# Mutating a nanobody against a Bacillus cereus group ArsR family regulator

The target, an ArsR family transcriptional regulator: MLLHDYPLKTREILIVFDLLRVMNKDNVIQPGDKELYEICGYGGPRYFKKHLDKLIHLGIINKKEINKKVILTFNNRLVAAGELGPKIFT

The starting nanobody, numbered sequentially: QVQLVESGGGLVQAGGSLRLSCAASGFTFSRGIFAWYRQAPGKEREWVAAIDPDGGYTKYADSVKGRFTISRDNAKNTVYLQMNSLKPEDTAVYYCYVLIYGNYWGQGTQVTVSA

Modelled complex:
Amino acid sequence: MLLHDYPLKTREILIVFDLLRVMNKDNVIQPGDKELYEICGYGGPRYFKKHLDKLIHLGIINKKEINKKVILTFNNRLVAAGELGPKIFT
Amino acid sequence: QVQLVESGGGLVQAGGSLRLSCAASGFTFSRGIFAWYRQAPGKEREWVAAIDPDGGYTKYADSVKGRFTISRDNAKNTVYLQMNSLKPEDTAVYYCYVLIYGNYWGQGTQVTVSA
């Protein structure tokens, strides 16, 4: 259990829930025409970015930038390591 | 090695209730954030509900809020979806999903609600 070192606070958990809501079948987070901070109930990007960066740092969210577009996925690098189990890349 | 097995689906009349179960194995269950999704024929998959690792926070799609309850029993490594006041619109294959530093899906269980 992550519990006694549980790295996520209420704010990050709630963000994860909203990102799961807009995740497509390929684990890509697709907010449509809205900004992610709007999807997650934030009035602007600054505090949201802090929490999103934590999720990226912990390896829960993978971020790529392609043609000036940011693409976020729930991290599938653990699957690419050849096992179906948690493994955190550093 | 990670496995999610959904069960409890079936045929029920409108207004009825069903409880879905998602039995999990192959990972530390108490580290998982779980969700239920559903997909009706010819429609996009939609998120239904989510629950955090200790069960302290839950969230629901507006279409099921007040009727569905997600819960978990960490001693039995099982997540539940209690579905009350079922409507024909709830007819779908229901999928369990877990996030534990990777993404894992169950096979799905069919729920059909007749008028």

In the starting model, the target's helical residues F17 and L20 and loop residue M23 formed an oily patch, with the charged D18 and R21 alongside. The nanobody covered it with CDR1, CDR2 and framework residues, while CDR3 reached target N27, F74 and L78. Nothing here was measured: every structure and outcome is a computed prediction.

Each mutant was built on the best design so far, the working design, and compared with it. Mutated positions always belong to the nanobody.

## G26P/T28Q/K59R

G26 and T28 in CDR1 had no steady target contact. K59 in CDR2 lay against target F17 and formed a salt bridge with D18, close to the like-charged R21. The mutant scored level with the working design and was not kept. Although the pose shifted, arginine preserved the F17 and D18 contacts, and the CDR1 replacements stayed uninvolved.

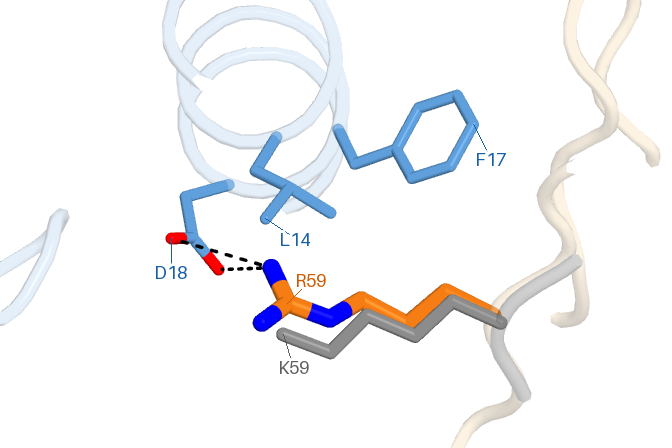
K59R near target L14, F17 and D18, with the old side chain gray, the new one orange and the target's residues blue. These views use one predicted model apiece and draw its polar contacts as dashes; the text counts only contacts that most of the models share.

## I33M/I51L

I33 in CDR1 rested on target F17, which I51 in CDR2 only grazed. The pair was computed to be strongly unfavorable, and no reliable pose emerged. Both replacements are hydrophobic, so shape may have mattered, but neither can be blamed alone.

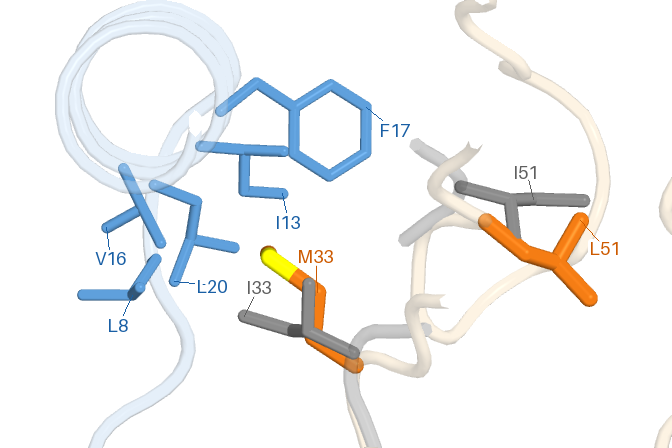
I33M/I51L with target I13, V16 and F17.

## L99K

L99 in CDR3 sat against target F74. Lysine was expected to reduce affinity sharply. The model could not place this mutant confidently, plausibly because a charge is costly to bury on a hydrophobic surface.

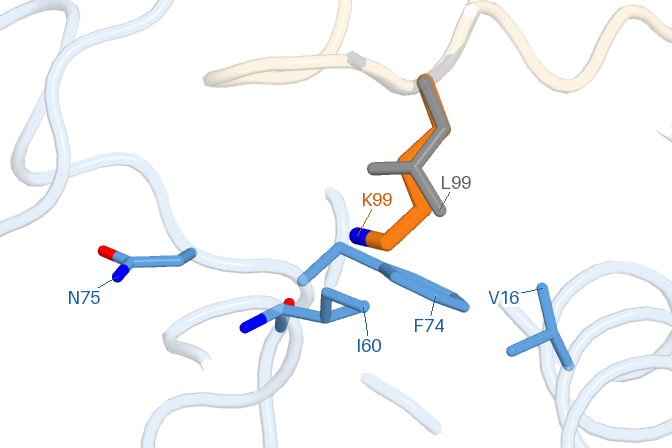
L99K overlaid near target V16, I60 and F74.

## Y97H

Y97 in CDR3 covered target L20 and M23. Histidine scored below the working design and left the pose uncertain. Its smaller, more polar ring probably suited these greasy side chains less well.

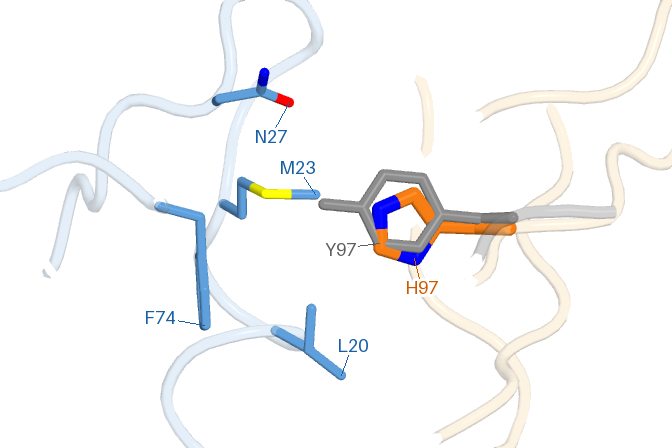
Y97H with target L20, M23 and F74.

## Y97W/G102L/N103T

In CDR3, Y97 touched target L20 and M23, G102 brushed N75, and N103 leaned on N27. Together the mutations were expected to enhance affinity, and this became the working design.

In a shifted pose, W97 extended to target F74, and L102 lay along the N75–L78 loop. T103 touched F74 and hydrogen-bonded to N27 and the backbone of N75. The nanobody's framework gained contact with target L20 and M23, while CDR2 let go of T10 and I13. Broader CDR3 coverage may explain the gain.

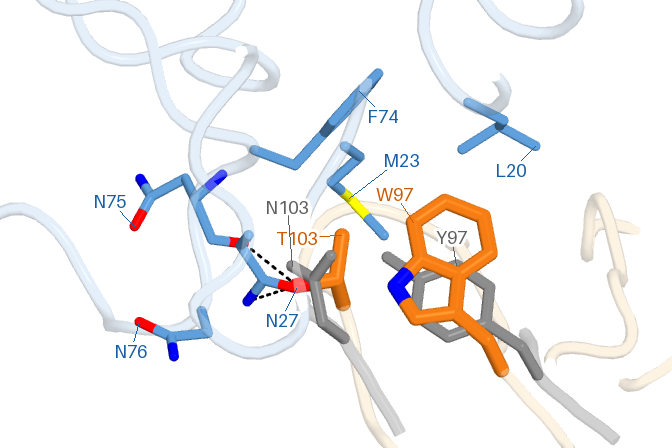
N103T and Y97W with target L20, M23, N27, F74 and N75.

## I51D/L102V

I51 had only glancing contact with target F17, whereas L102 followed the N75–L78 loop. This mutant scored far below the working design, with no dependable pose. Position 51 usually faces a nanobody's core, where aspartate could be disruptive, though valine may also have fitted the loop poorly.

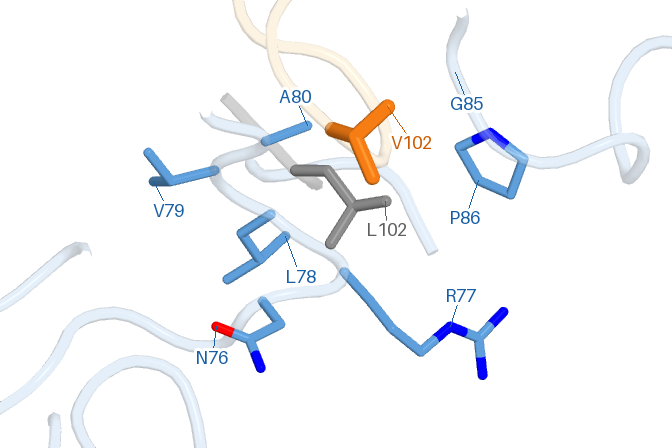
L102V beside target N76, R77 and L78.

## W97E

W97 spanned target L20, M23 and F74. Glutamate was expected to hurt badly, and the complex could not be modelled with confidence. Replacing a broad ring with a charge probably left this hydrophobic patch without a suitable partner.

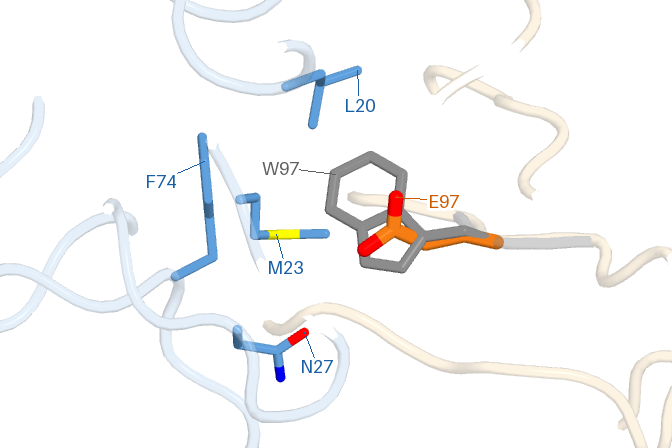
W97E overlaid near target L20, M23 and F74.

## L102G/T103N

These mutations restored the starting residues, replacing L102 on the target's N75–L78 loop and T103 against N27, F74 and N75. The reversal was computed to be unfavorable. Asparagine still hydrogen-bonded to N27 and the target backbone, but glycine scarcely reached the loop. The earlier pair therefore helped alongside W97, perhaps through closer packing.

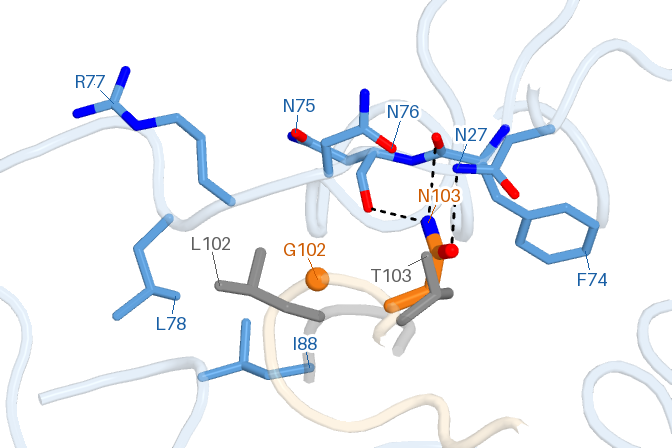
T103N and L102G with target N27, F74 and N75–L78.

## Y57F/Y101R/L102H

Y57 in CDR2 contacted target L14 and F17. In CDR3, Y101 skimmed G59, I60 and P86, and L102 lay on the N75–L78 loop. The combination scored far below the working design and gave no trustworthy pose. Arginine near target R77 might have been repelled, but the cause remained unresolved.

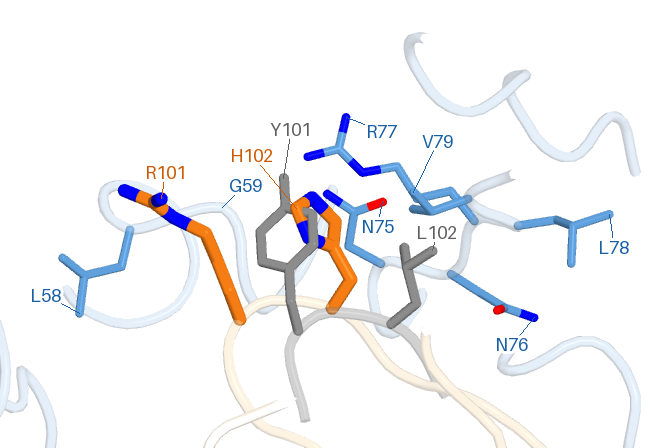
L102H and Y101R with target L58, G59 and N75–L78.

## T58Y/W97F/Y101L

T58 in CDR2 was marginally in touch with target F17, as Y101 was with G59, I60 and P86. W97 covered L20, M23 and F74. These mutations were expected to reduce affinity greatly, and no convincing pose was found. Smaller side chains at 97 and 101 may have covered too little, or the added bulk at 58 may have interfered.

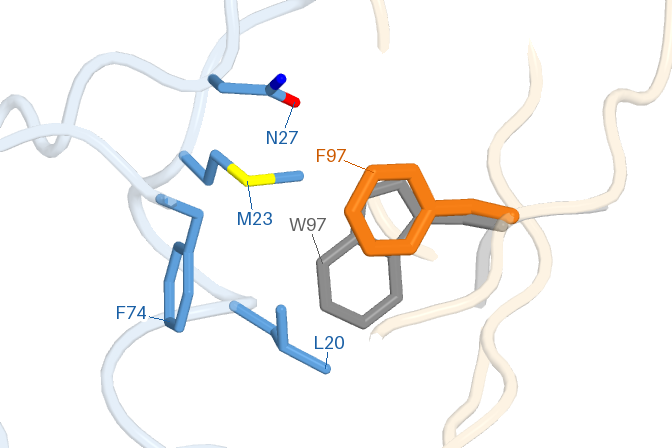
W97F overlaid near target L20, M23 and F74.

## I100T/Y101W

I100 in CDR3 made a backbone hydrogen bond with target Y6, while Y101 only brushed G59, I60 and P86. The pair was computed to be favorable and was carried forward. T100 had no steady contact, but W101 settled against target P7 and G85, and framework W105 gained a hydrogen bond to the target's K25 backbone. The larger ring is a plausible contributor, though it was never tested alone.

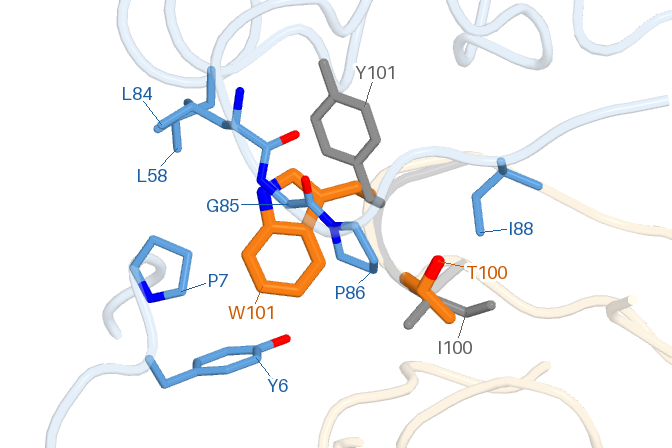
Y101W and I100T with target Y6, P7, G85 and P86.

## S30G/I51S/L102D

S30 in CDR1 grazed target L3, I51 grazed F17, and L102 rested on N75–R77. The mutant was computed to be roughly neutral, so the working design stayed. G30 made no steady contact, S51 remained peripheral, and D102 hydrogen-bonded to the target's R77 backbone. As the pose moved, nanobody I33 lost target I13 and F17, so gains and losses may have cancelled.

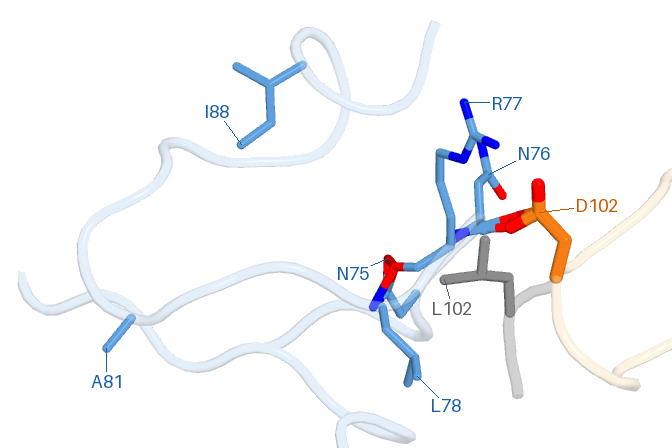
L102D beside target N75, N76 and R77.

## L99F/L102I/Y104K

Within CDR3, L99 now contacted target V16 and I60, L102 lay on N75–R77, and Y104 had no steady partner. The trio was expected to hurt considerably. F99 touched target Y6 and I60 but not V16, I102 stayed on the loop, and K104 found no partner. CDR1 also lost contact with target Y6 and I13, perhaps displaced by the bulkier phenylalanine.

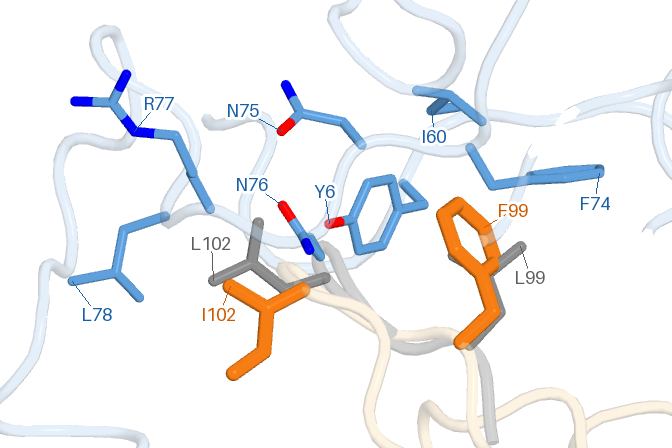
L102I and L99F with target Y6, I60 and N76–L78.

## L102S

L102 lay against target N75, N76 and R77. Serine scored above the working design and replaced it. S102 hydrogen-bonded to the backbone of target N75 and R77, suggesting that a small hydroxyl suits this polar loop better than leucine's bulk. Elsewhere, nanobody T28 and R31 gained hydrogen bonds to the backbone of target T90 and I88, respectively, and W97 gained one to N27.

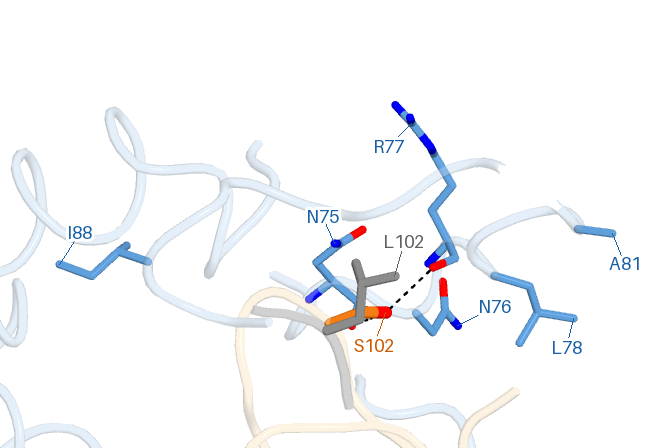
L102S beside target N75, N76 and R77.

## R31K

R31 in CDR1 formed a salt bridge with target D5, lay against Y6 and F89, and made hydrogen bonds with Y6 and I88. Lysine was expected to reduce affinity. It only skimmed target H4–Y6, and nanobody T28, P53 and W101 also lost contacts. Charge alone seemed insufficient, probably because arginine's flat guanidinium group can bridge several partners.

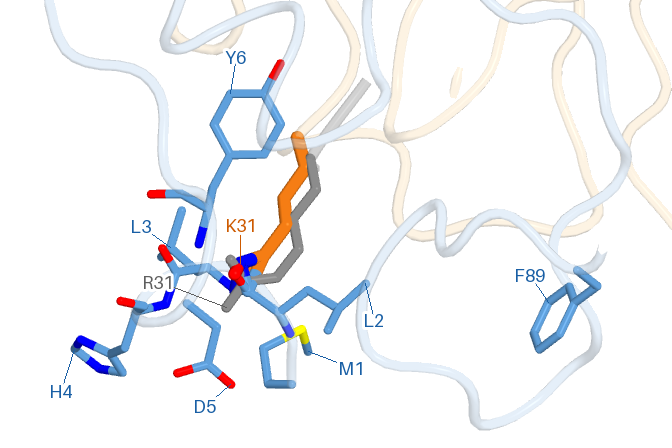
R31K with target H4, D5, Y6 and F89.

## R31K/G55F

R31 linked target D5 and Y6 with I88 and F89, while G55 in CDR2 had no steady contact. This mutant was computed to be strongly unfavorable. F55 reached target I13, but K31 held no steady contact. The added ring did not make up for losing arginine and may have added to the cost.

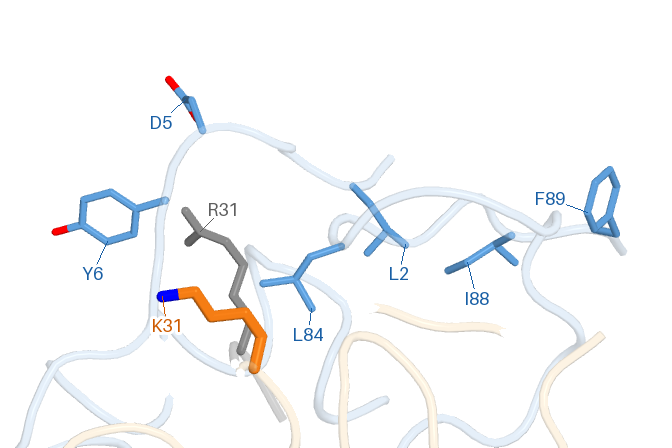
R31K with target D5, Y6, I88 and F89.

## R31T/I33Y

In CDR1, R31 engaged both ends of the target chain, and I33 sat on target I13, V16 and F17. The pair scored below the working design. T31 touched only target H4, while Y33 contacted L3, L8 and I13, leaving V16 and F17. Nanobody Y57 also lost target F17. Losing arginine's network probably contributed, as may the thinner coverage of F17.

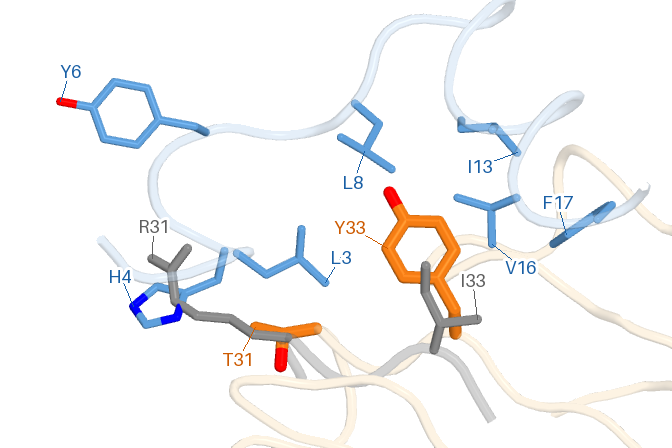
R31T/I33Y with target L3, H4, L8, I13 and F17.

## The final design

The best design carried Y97W/I100T/Y101W/G102S/N103T, all in CDR3. It scored far above the start, with a confidently predicted interface.

Its sequence: QVQLVESGGGLVQAGGSLRLSCAASGFTFSRGIFAWYRQAPGKEREWVAAIDPDGGYTKYADSVKGRFTISRDNAKNTVYLQMNSLKPEDTAVYYCWVLTWSTYWGQGTQVTVSA

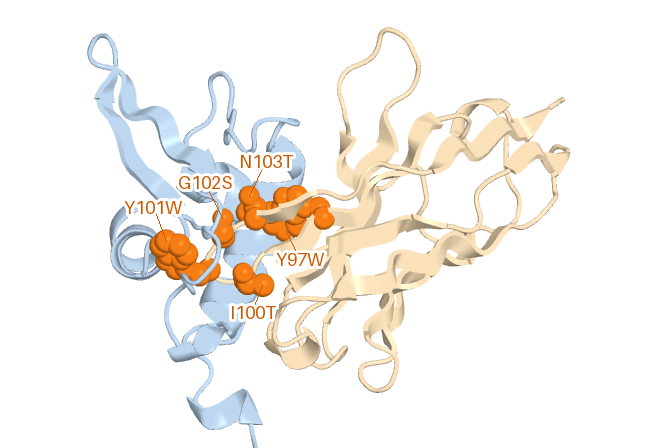
The final complex, with the target pale blue, the nanobody pale orange and side chains that differ from the start as orange spheres.

## What this target wants

The predictions favor hydrophobic cover at the center: tryptophan at nanobody position 97 over target L20 and M23, and leucine at 99 against V16, I60 and F74. Nanobody I33, A50 and Y57 covered target F17, with K59 pairing with D18, while framework Y37, W47 and W105 lined the L20–K25 stretch.

Around that center, they favor serine at 102 for the backbone of the target's N75–R77 loop and arginine at 31 for D5, Y6, I88 and F89. Tryptophan at 101, near target G85 and P86, and threonine at 103, beside N27 and N75, were supported only in combination with other mutations.

They argue against glutamate or histidine at 97, lysine at 99, and replacing R31, even with a residue of the same charge.